Interviewer: One arginine stands out at this binding site, because it shares the surface with several acidic residues. These are the two sequences we start from.
Target, an Rrf2 family transcriptional regulator from bacteria: MKKSYIWPKLTRETAKMLSQTAMYAIKAMGFIANYGDGKPVLSRTISAEMNIPQNFLSKIMNRLVQAGYLKSIRGTNGGFMLEHDPNQVSMREIAGLFMNLDELKRCFLGLTRCDGSCSLHKEWAPIMERFEKLLENTSIKKVKINRSTSVKNLEV
Starting binder, a nanobody: QVQLVESGGGSAQPGGSLRLSCAVSGSIFRLNFLGWFRQAPGKQRELVARIYSSSGSPNYADSVKGRFTISRDNGWNTVYLQSNSLKPEDSAVYYCNVLAQASDEPFPRRYWGQGTQVTVSS

A model of the two together, with the target as the first chain:
């Protein structure tokens, strides 16, 4: 019997509104926040545990360092560490590094010239506002996704 | 390039007030948030308050709720922190912080001011 997690539906619905790059960035930050134990975390560990392609992850980690969310530690026990308390880092600020969240409010049908006056936009805008509030009010500390090694250790 | 200049720091008695200001200059393509962080000696830099540009709603650390008020001007060129009912544990260097994409940069990053000292007598 397949294992059902408490948040597959929430994660899936939120992920559909986020770019793949933003989703991977949030997963990486959540992993470091919940499994790093205050120590540097190797990029290859994050790649293996969160199922993120290594070359894709390398670009994401560099962007997170440049944006001021991670620091890179050199040496034998090196890796990446959080720059700040993860309870004070929202999903909103991480997602915003990799996508323009304001574009989601412009037009539900993707029209580039929509000024927001149509009746469909009036229904869409409140939904997007609630989504943005969720992102603003959810810290990366709360993004705790099961590790791939933990899943592998379960009986099929 | 984005630059941040804090002012309004200084000394206060317990129960007193200070108003911090941060002037934001430079060409910004996309603003994410404006905020205030603080760092006491030997401690990590911690969030005090911030405002996301998209919602306009403030967010506060639990330690300052009800005592501190963050605000900004209409043009998002200045962010303020009205710090009331000050306590000795509020003593720290206060940093203005912005997450933004400058017009000459390919992606957003955090910008920090140099900080302003707030000292509350014990």
Where does that arginine sit, and what meets it?

Designer: It is the target's Arg92, on a helix that also carries Glu93. Binder Tyr52, in CDR2, packs against Arg92 and Glu136 and hydrogen-bonds to Ser90. Binder Arg50 forms a salt bridge with Glu93. CDR3 covers another patch, around Arg63, Ala67, Tyr69 and Leu97. Numbers run sequentially along each chain, not by an antibody scheme. Every structure and outcome here is a model's prediction, with no laboratory measurement behind it.

Interviewer: Trial 1 combines Ser54→Gly in CDR2 with Pro108→Ala in CDR3. How does the variant fare against the target compared with the baseline?

Designer: It is predicted to fare better, so both replacements carry forward. Ser54 hydrogen-bonds to Glu136, while Gly54 only grazes Arg92, Lys105, Glu132 and Glu136. Ala108 loses most of proline's packing on Leu97. Elsewhere, Asn32 gains a hydrogen bond to Arg92's backbone, and Ser55 gains contacts with Lys133 and Glu136. Perhaps the smaller side chains let their neighbors settle closer, but the two changes aren't separated.

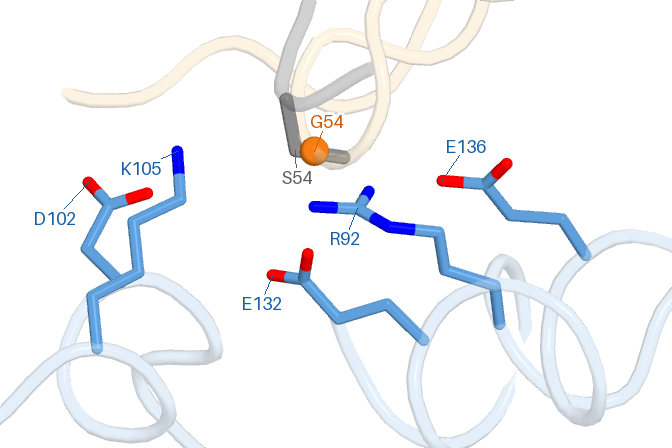
Ser54→Gly beside target residues Arg92, Asp102, Lys105, Glu132 and Glu136, with the old side chain in gray, the new one in orange and the target in blue. In every panel, a dashed line is a polar contact in that particular model; the discussion ignores those that don't recur across predictions.

Interviewer: Trial 2 brings Asn32→Glu in CDR1, with Phe107→Met and Arg110→Asn in CDR3. Is this variant a weaker or stronger partner for the target?

Designer: Weaker, by prediction, so the baseline stays. Glu32 does form a salt bridge with Arg92, replacing asparagine's hydrogen bonds. Met107 still packs on Arg63 and adds Phe98. Asn110 bonds to Ala67's backbone and to Tyr69, but arginine's contacts with His84 disappear, as does Arg30's hydrogen bond to Asn100. The new salt bridge evidently doesn't make up for the rest, and the contacts don't say which replacement costs most.

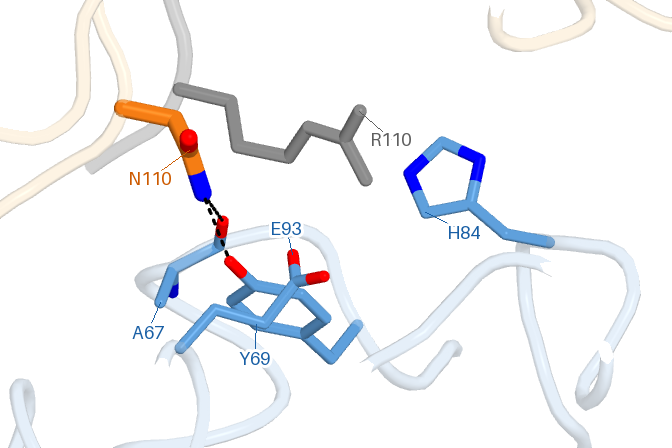
Arg110→Asn beside target residues Ala67, Tyr69, His84 and Glu93.

Interviewer: Suppose Asn32→Asp, Arg50→Ser, Tyr52→Lys and Phe107→Trp are introduced together in trial 3. What happens to binding?

Designer: It would probably weaken greatly, and the baseline stays. The model finds no dependable placement for this variant, so there are no new contacts to read. At stake are Asn32's bonds to Arg92, Arg50's salt bridge with Glu93, Tyr52's contacts and Phe107's packing on Arg63. One likely factor is that serine has no charge to offer Glu93.

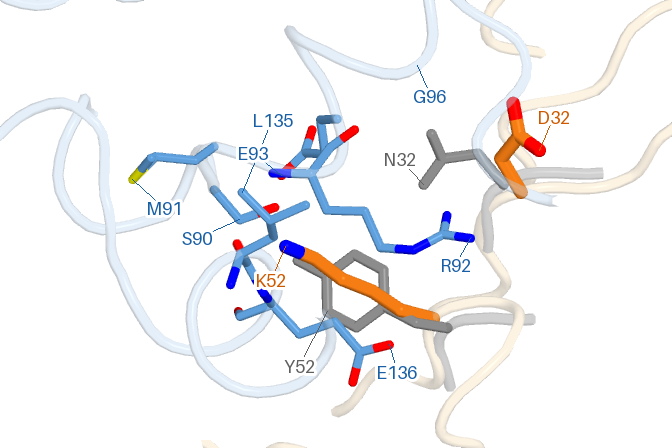
Tyr52→Lys and Asn32→Asp, laid onto the earlier design's pose, near target residues Ser90, Met91, Arg92, Glu93, Gly96, Leu135 and Glu136.

Interviewer: Trial 4 has Arg30→Glu in CDR1, plus Tyr52→His and Ser53→Glu in CDR2. How does it compare with the baseline?

Designer: It is predicted to fare far worse, and nothing carries forward. Arg30 hydrogen-bonds to Asn100 and packs on it, Tyr52 holds Ser90, Arg92 and Glu136, and Ser53 just brushes Arg92. With the replacements, no trustworthy pose emerges. Adding two acids to a binder that faces an acid-rich surface may well be part of the problem.

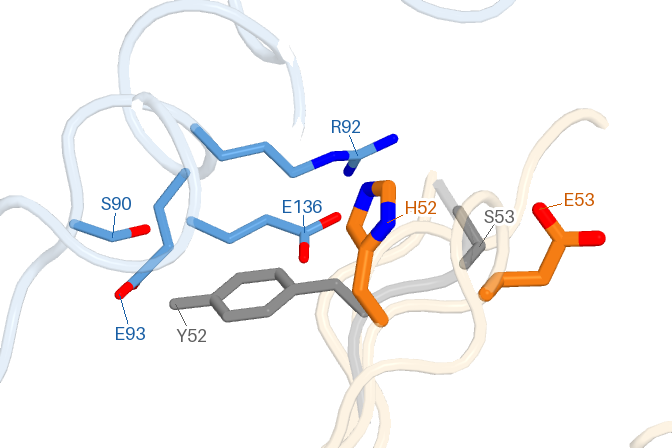
Tyr52→His and Ser53→Glu, laid onto the earlier design's pose, near target residues Ser90, Arg92, Glu93 and Glu136.

Interviewer: Trial 5 is a pair: Arg30→Pro in CDR1 and Tyr52→Lys in CDR2. Does it make the binder a weaker or stronger partner?

Designer: Much weaker, the model suggests, so the baseline holds. Again the binder isn't placed reliably. Proline lacks the charged, hydrogen-bonding side chain that Arg30 uses at Asn100, and lysine lacks the aromatic ring that Tyr52 packs on Arg92 and Glu136. Either loss could matter, and the pair doesn't tell them apart.

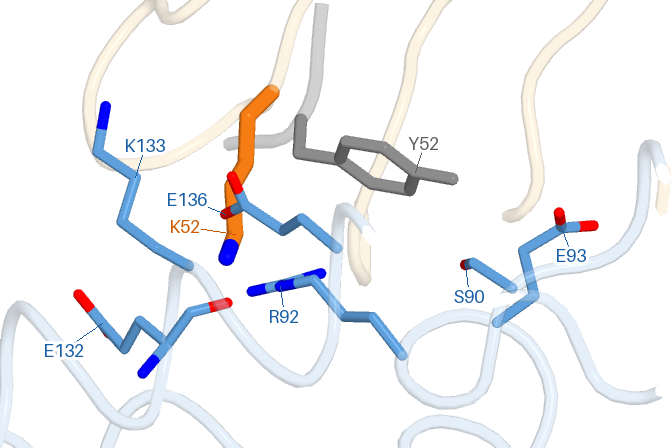
Tyr52→Lys, laid onto the earlier design's pose, near target residues Ser90, Arg92, Glu93, Glu132, Lys133 and Glu136.

Interviewer: Suppose trial 6 introduces Tyr52→Phe, Gly54→Glu and Ser57→Ala in CDR2, and Leu99→Arg in CDR3. What becomes of binding?

Designer: A large loss is expected, and the baseline is unchanged. Ser57 hydrogen-bonds to Lys133, and Leu99 packs on Tyr69 and Glu93. The variant has no settled pose to set against these. Alanine's side chain cannot hydrogen-bond, which may contribute, but four simultaneous changes leave the cause open.

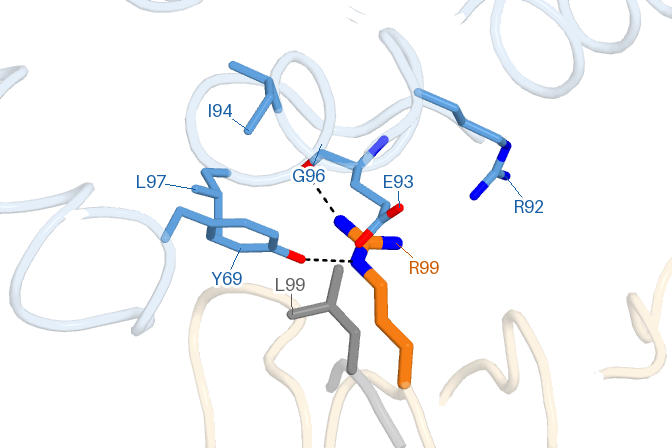
Leu99→Arg near target residues Tyr69, Arg92, Glu93, Ile94, Gly96 and Leu97.

Interviewer: In trial 7, Ser53→Asp and Ser55→Tyr alter CDR2, while Leu99→Phe and Phe107→Pro alter CDR3. How does this variant fare?

Designer: Far worse than the baseline, according to the prediction, so it is set aside. Ser55 packs on Lys133 and hydrogen-bonds to Glu136, through both backbone and side chain. Phe107 packs on Arg63. The model can't place the new versions with any certainty. Proline's lack of an aromatic ring against Arg63 is one plausible contributor.

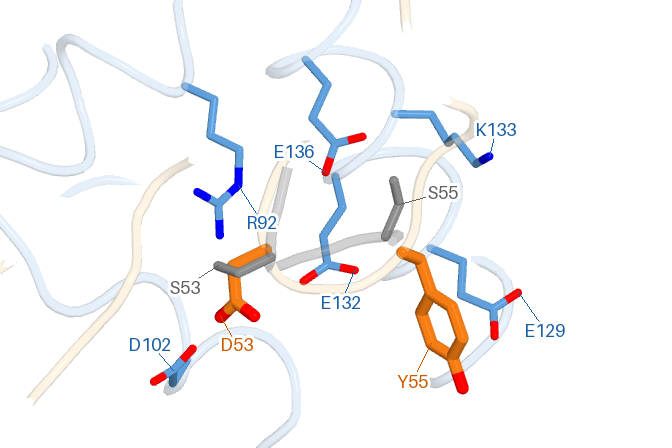
Ser55→Tyr and Ser53→Asp, laid onto the earlier design's pose, near target residues Arg92, Asp102, Glu129, Glu132, Lys133 and Glu136.

Interviewer: Trial 8 joins Ser57→Arg in CDR2 with Leu99→Gln and Arg109→Thr in CDR3. Is the result a weaker or stronger partner?

Designer: Stronger, it is predicted, and all three replacements enter the baseline. Ser57 had one hydrogen bond to Lys133; Arg57 makes salt bridges with Glu129, Glu132 and Glu136, despite sitting close to the like-charged Lys133. Gln99 hydrogen-bonds to Tyr69 and Glu93's backbone and packs on Leu97. Thr109 gives up arginine's packing on Ala67. The pose also shifts, and Arg30 now bonds to the backbones of Gly96 and Met99. A positive charge facing three glutamates is a natural explanation, though not an isolated one.

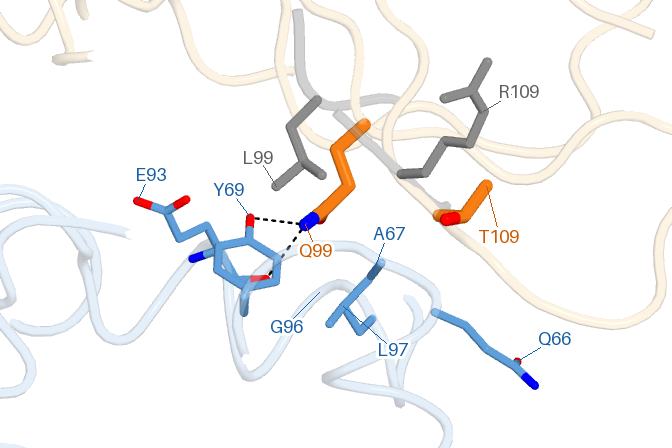
Leu99→Gln and Arg109→Thr near target residues Gln66, Ala67, Tyr69, Glu93, Gly96 and Leu97.

Interviewer: Suppose Asn32→Asp, Arg50→Ile, Ser53→Asp and Ala108→Ser go into that baseline as trial 9. What happens?

Designer: Binding would likely weaken by a wide margin, so the baseline stays. Asp32 keeps only a backbone hydrogen bond to Arg92 and packs on Gly96. Ile50 still packs on Glu93 but loses the salt bridge there and the bond to Gln88's backbone. Asp53 sits near the target's Asp102, and Ser108 merely grazes its neighbors. The likely theme is charge: one attraction lost, one repulsion added.

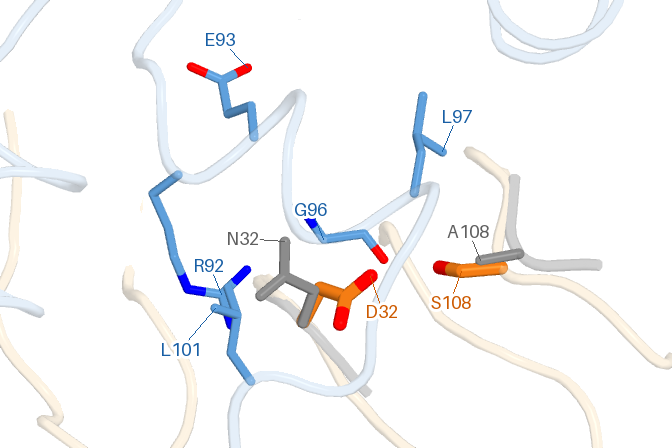
Asn32→Asp and Ala108→Ser near target residues Arg92, Glu93, Gly96, Leu97 and Leu101.

Interviewer: Trial 10 stays within CDR2: Arg50→Asn, Gly54→Ser and Asn59→Ser. How does it fare against the baseline?

Designer: It is predicted to fare worse, and is not adopted. Ser54 gains hydrogen bonds to Arg92 and Glu132, plus a backbone one to Lys105. Yet Asn50 has no lasting contact, where Arg50 had its salt bridge with Glu93. Position 59 has no steady contact before or after. The uncharged Asn50 probably matters, since the new bonds at 54 don't compensate.

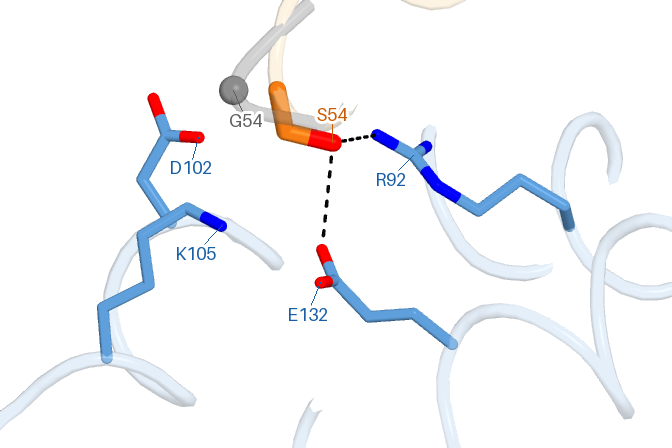
Gly54→Ser near target residues Arg92, Asp102, Lys105 and Glu132.

Interviewer: Trial 11 takes one replacement from each loop: Asn32→Asp, Gly54→Lys and Arg110→Tyr. Weaker or stronger?

Designer: Much weaker, by the model's estimate, and the baseline remains. Arg110 hydrogen-bonds to the backbones of Ala67 and Gly68 and to His84, and packs on Tyr69 and His84. Gly54 only skims Asp102 and Lys105. No clear pose replaces this arrangement. Lysine is far bulkier than glycine, so crowding at 54 is possible, but unproven.

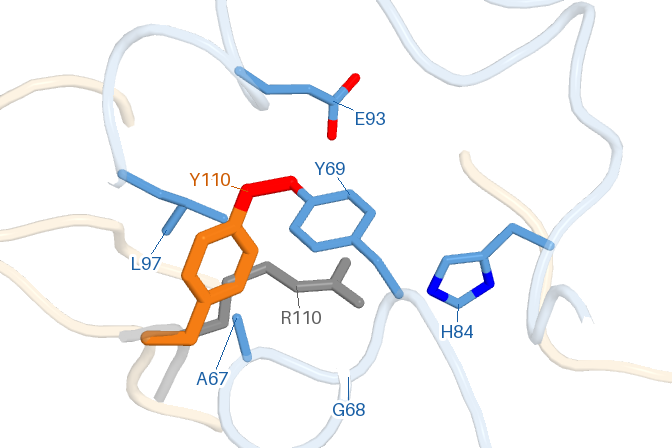
Arg110→Tyr near target residues Ala67, Gly68, Tyr69, His84, Glu93 and Leu97.

Interviewer: Suppose trial 12 introduces Arg30→Lys in CDR1, with Tyr52→Ser, Ser53→Arg and Ser55→Pro in CDR2. What would follow?

Designer: Binding would probably drop sharply, so the baseline stands. Lys30 makes a salt bridge with Asp102 but gives up arginine's bonds to the backbones of Gly96 and Met99. Ser52 bonds to Glu136 and loses Ser90 and Arg92. Arg53 barely meets Arg92, while Pro55 packs on Glu129, Glu132 and Lys133. The pose shifts, and Asn32 loses its bonds to Arg92. Serine's missing aromatic surface is a reasonable suspect.

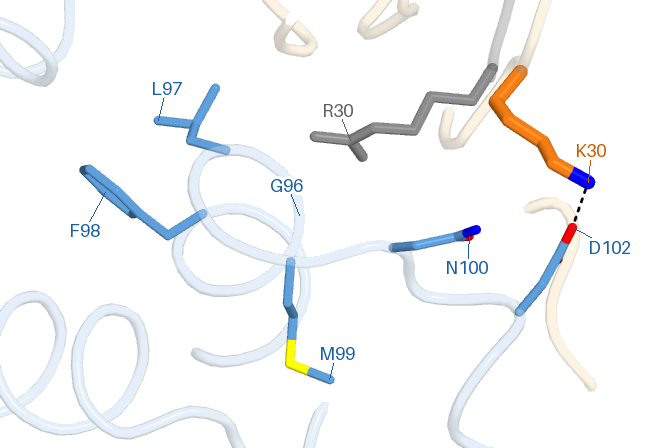
Arg30→Lys near target residues Gly96, Leu97, Phe98, Met99, Asn100 and Asp102.

Interviewer: Trial 13 has Tyr52→Gln, Ser53→Gln and Gly54→Asp in CDR2, and Thr109→Phe in CDR3. How does that compare?

Designer: The prediction is far worse, with the baseline kept. Tyr52 anchors on Ser90, Arg92 and Glu136, Ser53's backbone bonds to Arg92, and Thr109 lies lightly against Gln66, Ala67 and Leu97. The variant's own contacts can't be read, for want of a dependable pose. Glutamine is polar but has no ring, which may hurt at 52.

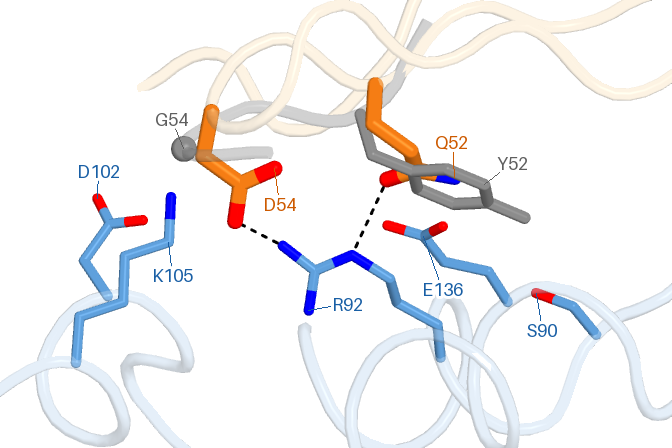
Tyr52→Gln and Gly54→Asp near target residues Ser90, Arg92, Asp102, Lys105 and Glu136.

Interviewer: Trial 14 places Leu31→Asn and Asn32→Glu in CDR1, and Phe107→Lys in CDR3. Is it a weaker or stronger partner?

Designer: Weaker, it is predicted, so nothing changes in the baseline. The binder adopts a different pose. Asn31 packs on Gly96, where Leu31 only brushed Asp102, but Glu32 and Lys107 make no steady contact. Asn32's bonds to Arg92 and Phe107's packing on Arg63 are gone. Lysine and Arg63 are both positive, which may explain part of it.

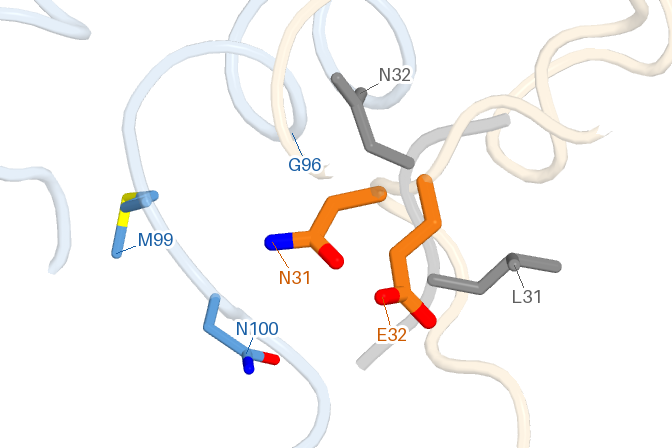
Asn32→Glu and Leu31→Asn near target residues Gly96, Met99 and Asn100, with the old binder laid onto the new pose.

Interviewer: Suppose Tyr52→Phe is joined by three CDR3 replacements, Phe107→Thr, Thr109→Ala and Arg110→Phe, as trial 15. What would happen?

Designer: Binding would likely weaken greatly, and the baseline stays. The model offers no firm pose. Tyr52's bond to Ser90, Phe107's packing on Arg63 and Arg110's bonds around Ala67, Gly68 and His84 are all put at risk together. Threonine's lack of an aromatic ring at 107 may contribute, but the blame can't be divided.

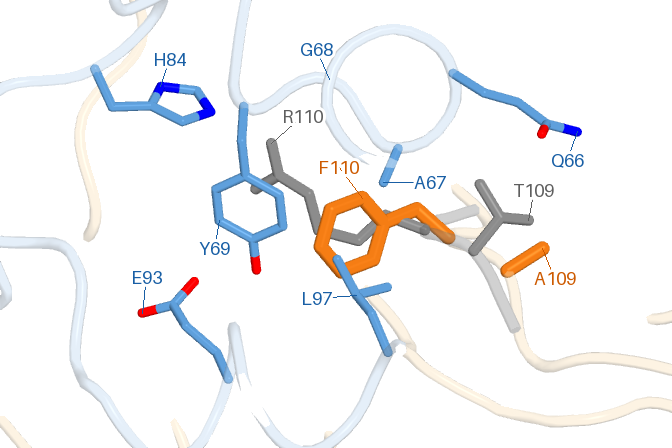
Arg110→Phe and Thr109→Ala near target residues Gln66, Ala67, Gly68, Tyr69, His84, Glu93 and Leu97.

Interviewer: Trial 16 combines Phe29→Ser in CDR1, Tyr52→Trp and Ser55→Ala in CDR2, and Arg110→Val in CDR3. How does it fare?

Designer: It is predicted to fare better, and it becomes the baseline. Trp52 loses the hydrogen bond to Ser90 but packs on Ser90, Arg92, Glu93 and Glu136. Ala55 only grazes Lys105, and Val110 keeps just the packing on Tyr69. Position 29 has no steady contact either way. Ser53 gains a hydrogen bond to Arg92 and Asn59 one to Asn137, while Arg50 keeps Glu93 but loses Gln88. Tryptophan's larger aromatic surface probably helps, though the four changes arrive together.

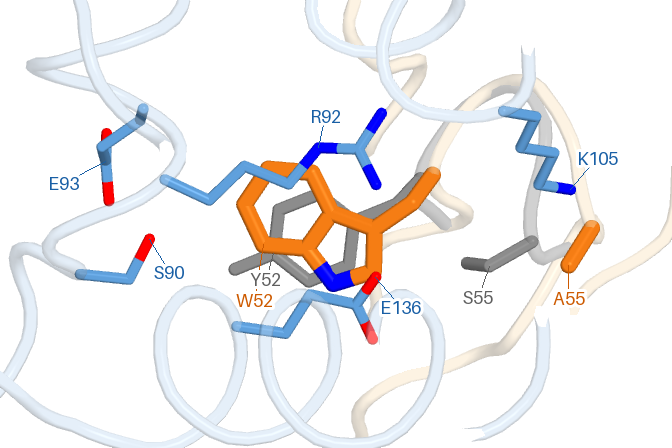
Tyr52→Trp and Ser55→Ala near target residues Ser90, Arg92, Glu93, Lys105 and Glu136.

Interviewer: Which design ends up as the overall best?

Designer: The trial 16 variant, which is predicted to be far better than the starting binder.
Final binder: QVQLVESGGGSAQPGGSLRLSCAVSGSISRLNFLGWFRQAPGKQRELVARIWSGAGRPNYADSVKGRFTISRDNGWNTVYLQSNSLKPEDSAVYYCNVQAQASDEPFATVYWGQGTQVTVSS

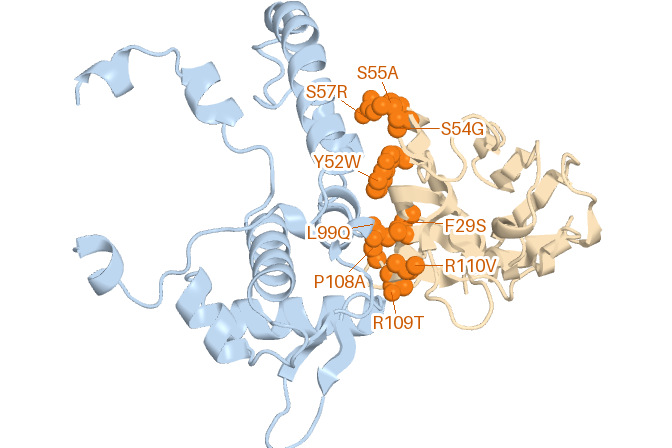
The whole final complex, with the target in pale blue, the binder in pale orange and the side chains that differ from the start as orange spheres.

Interviewer: So what does this target want from a binder?

Designer: The predictions favor positive charge facing its glutamates. Arg50 pairs with Glu93, and every variant that replaces it ranks lower. Arg57 reaches Glu129, Glu132 and Glu136. Arg30 holds the backbones of Gly96, Leu97 and Met99, and even lysine there comes with a large loss, though among other changes.

Beside Arg92, position 52 favors a broad aromatic. Tryptophan appears in the best design, while lysine, histidine, serine, glutamine and phenylalanine all sit in much weaker variants, so a ring alone is no guarantee. Asn32 suits Arg92 through hydrogen bonds; aspartate or glutamate never ranks better, despite the opposite charge. Ser53 is best left small and uncharged, and position 54 favors glycine over anything larger tried.

In CDR3, Phe107 against Arg63 is worth keeping, since none of its replacements helps. Gln99 works through hydrogen bonds, where arginine and phenylalanine accompany losses. Position 110 tolerates valine on Tyr69, but not the asparagine, tyrosine or phenylalanine variants. Avoid adding acids near Asp102 and the glutamates, and avoid trading Arg50 for a neutral residue. Most of these lessons come from grouped replacements, so single changes would be needed to firm them up.